Fitting a nanobody to an archaeal cyclophilin-like domain

How can a binder cover exposed hydrocarbon while satisfying the polar groups beside it? That is the problem posed by this site on an archaeal cyclophilin TM1367-like domain-containing protein, where a helix and neighbouring loops mix nonpolar side chains with acids and accessible backbone.

Target sequence: MSGIRIRTRNGEYRAELDGSDISNAIWLSLPFRTAINMMGGQIYFEMPIDHADPKEMVTKLNVGDIAYWPKVGALCFFYGPTPLSGDDRLPVSRYPVTKIGRMIDDCSSMEDAGDRQHITIEQAF

Starting nanobody: EVQLVESGGGLVQPGGSLRLSCAASGRIFRLITMAWFRQAPGQEREFVAGIKADTGRRLYADSVRGRFTNSRDNSKNTLYLQMNSLRAEDTAVYYCAALLLVPGPDGNSLPLKLYWGQGTLVTVSS

Predicted structure:
Amino acid sequence: MSGIRIRTRNGEYRAELDGSDISNAIWLSLPFRTAINMMGGQIYFEMPIDHADPKEMVTKLNVGDIAYWPKVGALCFFYGPTPLSGDDRLPVSRYPVTKIGRMIDDCSSMEDAGDRQHITIEQAF
Amino acid sequence: EVQLVESGGGLVQPGGSLRLSCAASGRIFRLITMAWFRQAPGQEREFVAGIKADTGRRLYADSVRGRFTNSRDNSKNTLYLQMNSLRAEDTAVYYCAALLLVPGPDGNSLPLKLYWGQGTLVTVSS
Repeated sequence: MSGIRIRTRNGEYRAELDGSDISNAIWLSLPFRTAINMMGGQIYFEMPIDHADPKEMVTKLNVGDIAYWPKVGALCFFYGPTPLSGDDRLPVSRYPVTKIGRMIDDCSSMEDAGDRQHITIEQAF
Repeated sequence: EVQLVESGGGLVQPGGSLRLSCAASGRIFRLITMAWFRQAPGQEREFVAGIKADTGRRLYADSVRGRFTNSRDNSKNTLYLQMNSLRAEDTAVYYCAALLLVPGPDGNSLPLKLYWGQGTLVTVSS
């Protein structure tokens, strides 16, 4: 597991990435700063990676999950219900994603991060 | 394609030293971050030390800081890991990794492709 620190305009969140090639490539490329896109309880932004990991893909996630969206080449942070969520209010991605990690801290305040605002991601040891 | 071959592993007593090498060959890009990872039996592969492509900044996991020193000879495309004051918990297969990067927006480096070597075994035992 490799630690990261996530900062938004309104908060800071610790997370852990798994040991996958996608995760190691992301971690080794940090720090990374970019504008974000928001869709319900999801933050996402582009981070293209030529990955060869044969990881299973899902559309249903848990709050706190970090996932990679390979069709677009996007890193995704799921902090709450999304437009496709059902009665259980768990995040649902419109497209298949692969889980690569989790946020450790309560991430509910990410709803105030602000579409088009910036996120910074750094290595944590 | 980049190919990585590690060498220098072996059996050493606690407190001893070893020097690992990782020879890189193939299409060598100027924007490559190189690193050492290790994997002990029953554990996940973990980061040990790295050298950032753009700045040459050297990074170390806390567990090895002060004991291990990484370096890179760009003329030979070779990454080194000098391991001093070895402990039993340093026993692992050590892997060389190379991450090809491309420039991204706002001064970012975007990860493109991660390559691994086959590993070299380090055993620290009496």

All structures and outcomes here are model predictions, and experiments might show otherwise. Numbering is sequential along each chain, and residues belong to the nanobody unless assigned to the target. Each step alters the reference, the best design so far, and is compared with it.

Q: Step 1 is Leu99Ile/Leu101Phe/Leu112Val, in CDR3. Leu99 lies against target Ala25, Leu28 and Ser29, Leu101 meets target Ser29, and Leu112 hydrogen-bonds backbone to backbone with target Asp50. What happens?

A: The variant scores about level, so the reference stays. Ile99 loses target Ser29, but Phe101 touches it and Val112 keeps the backbone bond. These nonpolar replacements probably preserve enough of the fit.

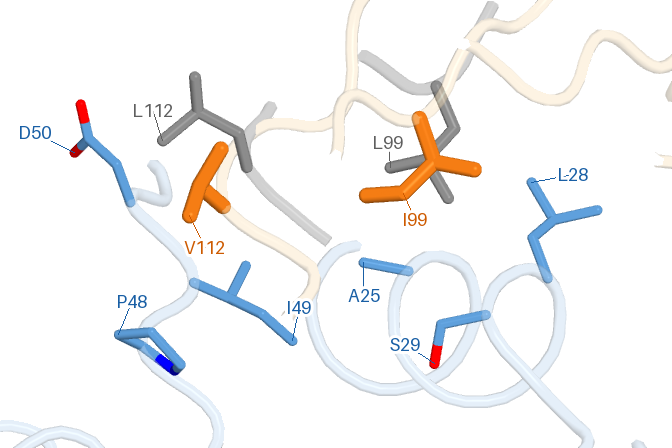
Leu99Ile and Leu112Val near target Ala25, Leu28 and Asp50, with old side chains gray, new ones orange and target residues blue. Each close-up shows one of several predicted models, with close polar atoms joined by dashes; the discussion ignores those that don't recur across predictions.

Q: Leu114 rests on target Asp21, Asn24 and Ala25, while Leu112 bonds to target Asp50. How does step 2, Leu112Met/Leu114Asn, fare?

A: It scores far below the reference, with no reliable binding position. Polar asparagine may cover the helix poorly, though methionine could contribute.

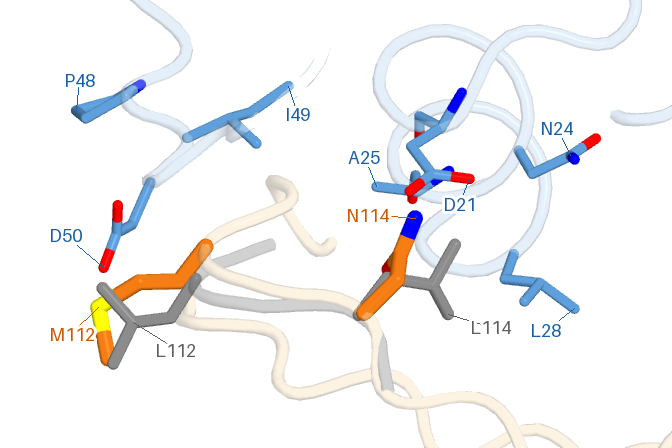
Leu112Met/Leu114Asn overlaid on the reference pose, near target Asn24, Ala25 and Asp50.

Q: Step 3, Ser109Arg/Leu114Asp, replaces that same helix-facing leucine and a serine that grazes target Ser29 and Phe32. What follows?

A: A much weaker binder is expected, and no dependable complex emerges. Asp114 would plausibly be repelled by target Asp21.

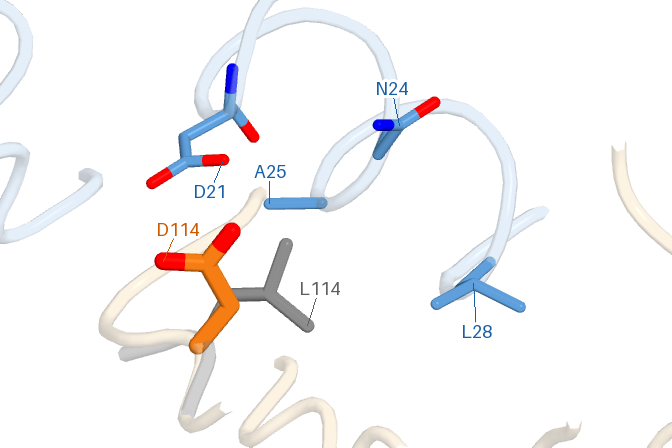
Leu114Asp overlaid on the reference pose, near target Asp21, Asn24 and Ala25.

Q: Step 4 is Ser109Ile/Leu112Lys, changing the lightly engaged serine and the leucine bonded to target Asp50. How does it compare?

A: It scores above the reference and replaces it. Lys112 keeps the backbone bond and adds packing and a salt bridge with target Asp50, while Lys113 loses its own bridge there. Ile109 only brushes target Phe32. With one bridge traded for another, the source of the gain is unclear.

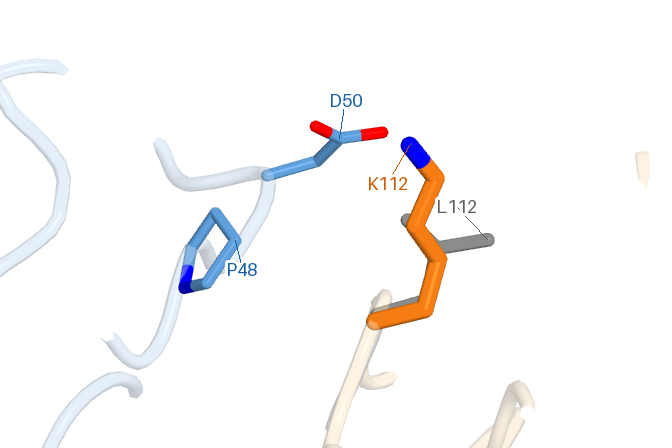
Leu112Lys beside target Pro48 and Asp50.

Q: Asp106 has no lasting contact, and Lys112 pairs with target Asp50. What does step 5, Asp106Leu/Lys112Arg, do?

A: Predicted binding is about unchanged, and the reference stands. Leu106 skims target Thr34 and Ala35, and Arg112 retains only the backbone bond, suggesting that a salt bridge from 112 is dispensable.

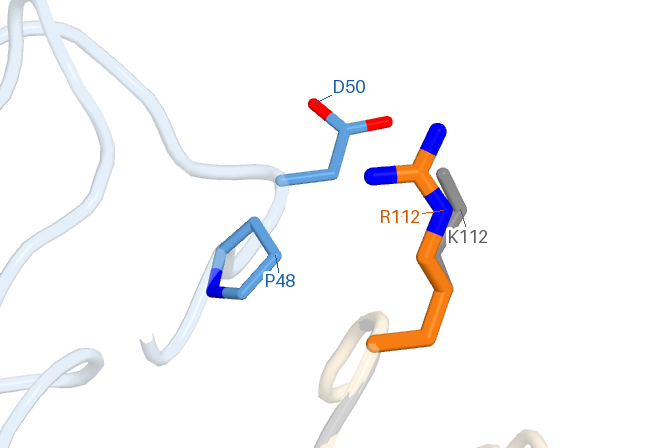
Lys112Arg beside target Pro48 and Asp50.

Q: Step 6 is Leu99Asp/Leu110Tyr/Leu114Asn. Leu99 and Leu114 cover the target helix, and Leu110 touches target Phe32. What is the result?

A: The variant scores far below the reference and cannot be placed reliably. Burying polar groups where leucines sat probably costs hydration without enough return.

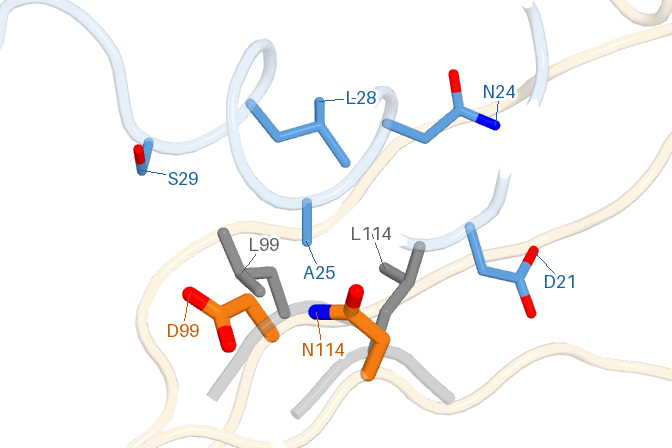
Leu99Asp and Leu114Asn overlaid on the reference pose, near target Asn24, Ala25 and Leu28.

Q: In CDR2, Lys52 hydrogen-bonds to the backbone of target Leu28 and Leu30. Leu99 covers the helix, and Asn108 contacts target Phe32 and Arg33. What of step 7, Lys52Glu/Leu99Tyr/Asn108Tyr?

A: This is expected to be a far weaker binder, with no trustworthy placement. Glutamate cannot donate hydrogen bonds to backbone carbonyls, and Tyr99 may crowd the helix, but the effects are not separable.

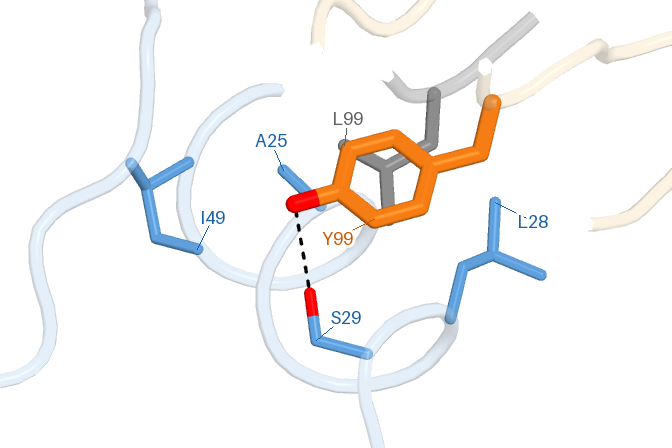
Leu99Tyr with target Ala25, Leu28, Ser29 and Ile49.

Q: Step 8 is Asp54Glu/Pro111Gln/Lys112Leu. Asp54 lacks a steady partner, Pro111 sits against target Ala25, Ser29, Met47 and Ile49, and Lys112 bridges to target Asp50. What happens?

A: A stronger binder is expected, and it becomes the reference. Gln111 lies along target Pro48, Ile49 and Asp50. Leu112 nestles against target Ser29 and Ile49, pairing its backbone with target Pro48 as well as Asp50. Thr33 gains target Leu28 and Ile109 gains target Pro48, although packing against target Phe32 is lost and Glu54 remains unengaged. Removing proline's constraint may let CDR3 settle more closely along the target loop.

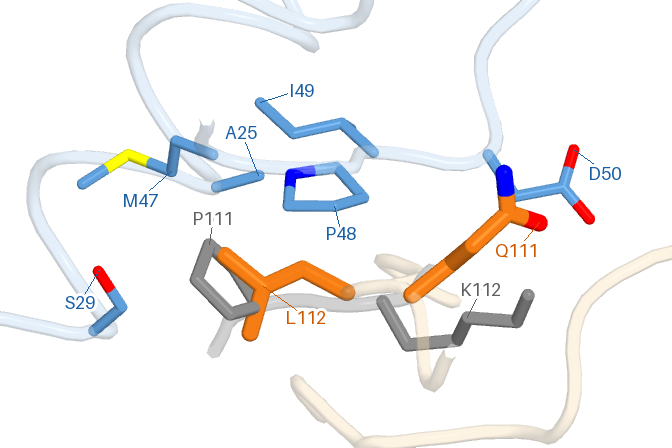
Pro111Gln and Lys112Leu among target Ser29, Pro48, Ile49 and Asp50.

Q: Thr33, in CDR1, touches target Leu28 and bonds to its backbone. Leu99 covers the helix, and Leu112 meets target Ser29 and Ile49. How does step 9, Thr33Ala/Leu99Tyr/Leu112Val, fare?

A: It scores far below the reference. Ala33 loses the hydrogen bond, Tyr99 and Val112 miss target Ser29, and the nanobody shifts, taking framework Phe37 off target Asn24 and Leu28. Tyrosine's bulk may drive the displacement.

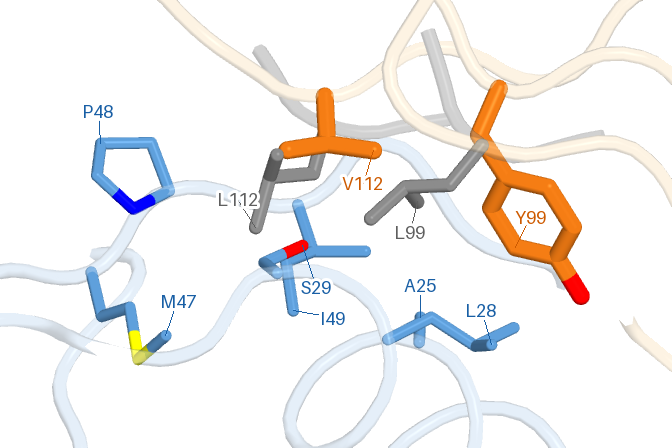
Leu99Tyr and Leu112Val near target Leu28, Ser29 and Ile49.

Q: Step 10, Thr33Tyr/Leu114His, changes the threonine on target Leu28 and the leucine on target Asn24 and Ala25. What is the effect?

A: Predicted binding is much weaker, and the complex is uncertain. Either ring could fit badly against the helix.

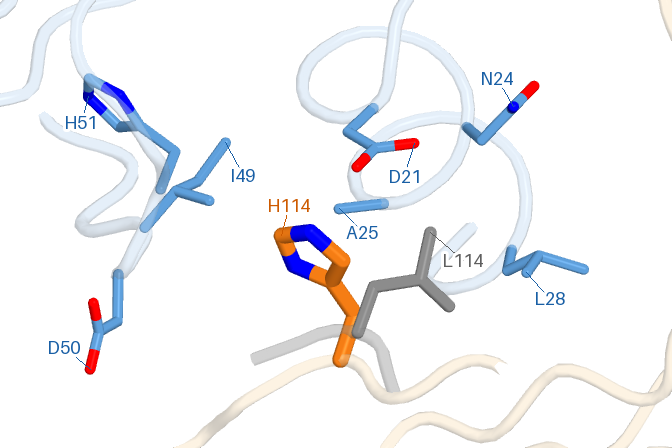
Leu114His overlaid on the reference pose, near target Asp21, Asn24 and Ala25.

Q: Lys52 bonds to the target backbone, and Gln111 lines target Pro48 through Asp50. Where does step 11, Lys52Leu/Gln111Pro, land?

A: It scores below the reference. Leu52 merely grazes target Leu28, Leu30 and Pro31, while Pro111 returns to target Ser29, Met47 and Ile49. The lost hydrogen bonds, the restored proline, or both may be responsible.

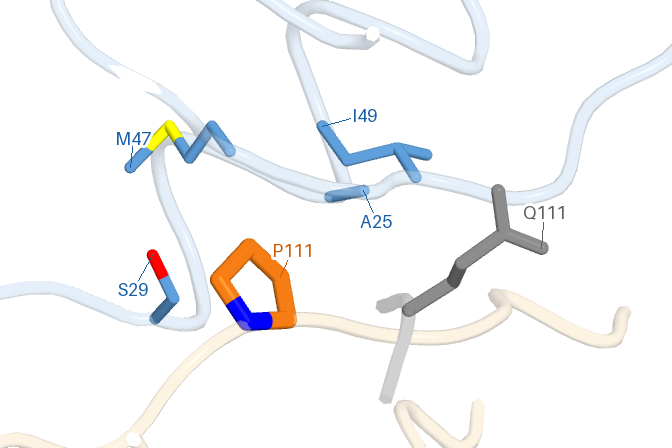
Gln111Pro near target Ser29, Met47 and Ile49, with the reference overlaid on the new pose.

Q: Step 12, Lys52Tyr/Leu59Ser, replaces that backbone-bonding lysine and a leucine just reaching target Gln123. What follows?

A: The two designs score about alike, so the reference is retained. Tyr52 touches target Leu30 and hydrogen-bonds to its backbone and to target Gln123, while Ser59 meets target Phe125. Hydrogen bonding may matter more than charge at 52.

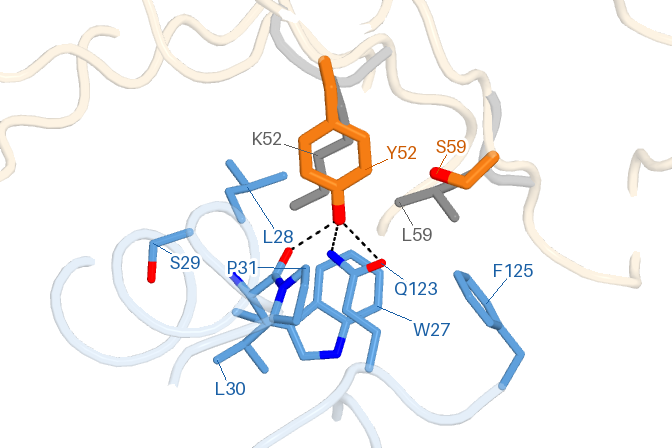
Lys52Tyr/Leu59Ser near target Leu30, Gln123 and Phe125.

Q: Ile32 and Ala35 both lightly touch target Leu28, and Ile32 also target Ser29. What does step 13, Ile32Asn/Ala35Met, bring?

A: The variant is expected to be a much weaker binder. Asn32 stays marginal and Met35 presses on target Leu28, while Thr33, Phe47 and Leu114 each lose some packing. Methionine may wedge the surfaces apart, or Ile32 may help shape CDR1.

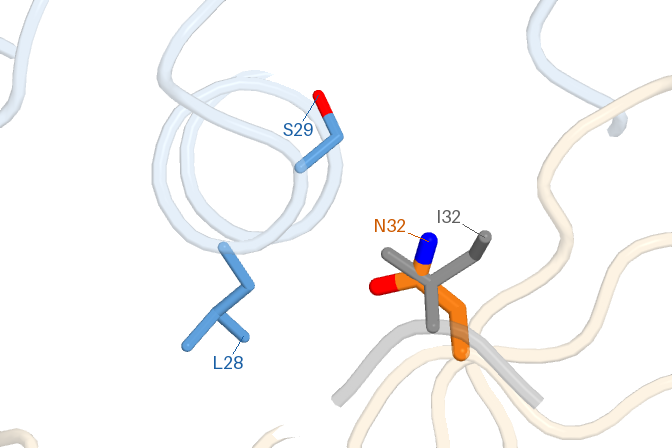
Ile32Asn beside target Leu28 and Ser29.

Q: Step 14 is Gln111Phe/Lys113His/Leu114His. Gln111 lines the target loop, Lys113 again has its salt bridge to target Asp50, and Leu114 covers target Asn24 and Ala25. How does it compare?

A: It falls far below the reference. Phe111 keeps the loop contacts, His113 trades the bridge for a hydrogen bond, and His114 turns to target Asp21. The new polar bonds apparently cannot repay the lost helix packing and charge pairing.

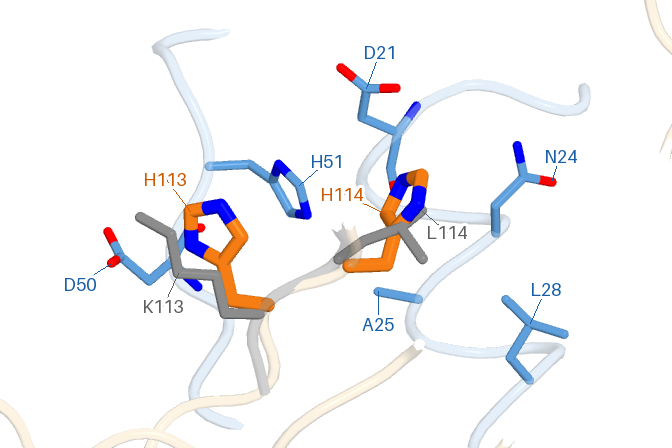
Lys113His and Leu114His near target Asp21, Asn24, Ala25 and Asp50.

Q: With Leu99 on the helix and Lys113 paired with target Asp50, what does step 15, Leu99Phe/Lys113Arg, do?

A: A far weaker binder is expected. Both new residues keep their predecessors' contacts, which leaves the drop unexplained locally. Ile109 and Gln111 lose packing on the target loop, so added bulk may distort CDR3.

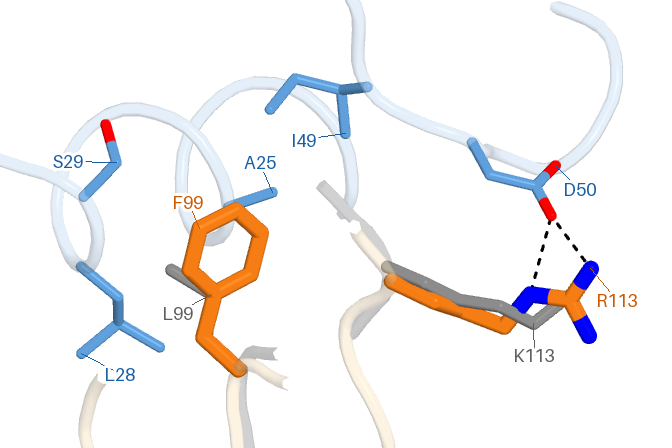
Leu99Phe/Lys113Arg near target Ala25, Leu28 and Asp50.

Q: Step 16 is Ala35Phe/Lys52Leu/Leu112Asn. Ala35 borders target Leu28, Lys52 bonds to the nearby backbone, and Leu112 rests on target Ser29 and Ile49. What is the outcome?

A: It scores far below the reference, without a credible binding arrangement. Crowding at 35, a missing donor at 52 and lost nonpolar contact at 112 could all contribute.

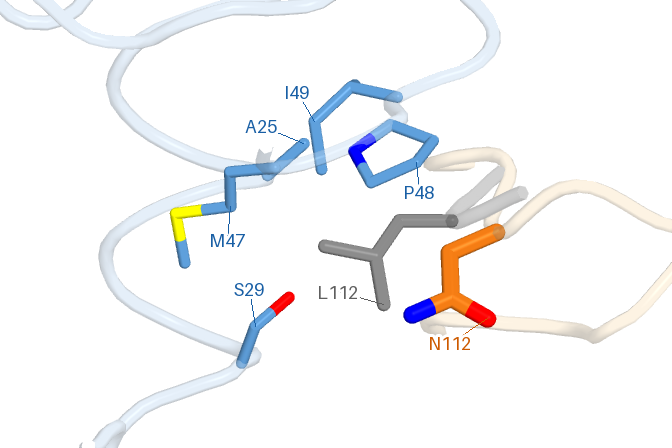
Leu112Asn with target Ser29, Pro48 and Ile49.

The best design overall comes from step 8 and is expected to be a much stronger binder than the start, with a confidently modelled interface. It carries Asp54Glu/Ser109Ile/Pro111Gln, position 112 having returned to leucine.

Final nanobody: EVQLVESGGGLVQPGGSLRLSCAASGRIFRLITMAWFRQAPGQEREFVAGIKAETGRRLYADSVRGRFTNSRDNSKNTLYLQMNSLRAEDTAVYYCAALLLVPGPDGNILQLKLYWGQGTLVTVSS

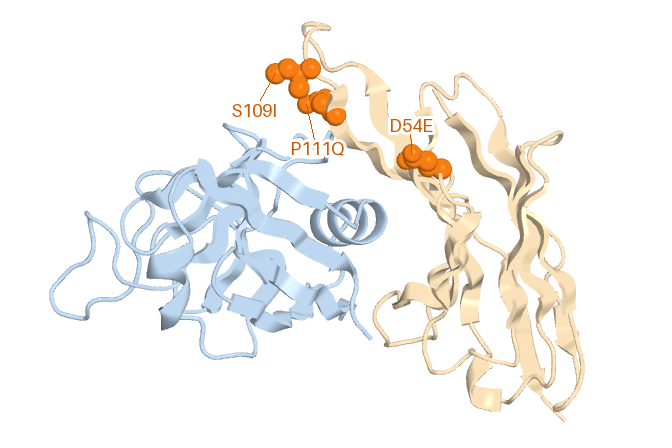
The final complex, with the target pale blue, the binder pale orange and the Asp54Glu/Ser109Ile/Pro111Gln side chains as orange spheres.

Because substitutions always come in groups here, preferences at single positions are inferences. Against the target helix, the predictions favor medium aliphatic side chains: leucine at 114, and leucine or isoleucine at 99. Framework Phe37 and Phe47 add packing, and Trp116 bonds to target Asp21. The backbone at the helix's end suits hydrogen-bond donors, namely Thr33 and lysine or tyrosine at 52. Along target Pro48 to Asp50, the favored combination is Ile109, Gln111 and a backbone-paired Leu112, with Lys113 supplying the salt bridge. The predictions disfavor designs with polar residues at 114, aromatic or acidic ones at 99, bulk at 35, or a side chain at 52 that cannot donate a hydrogen bond.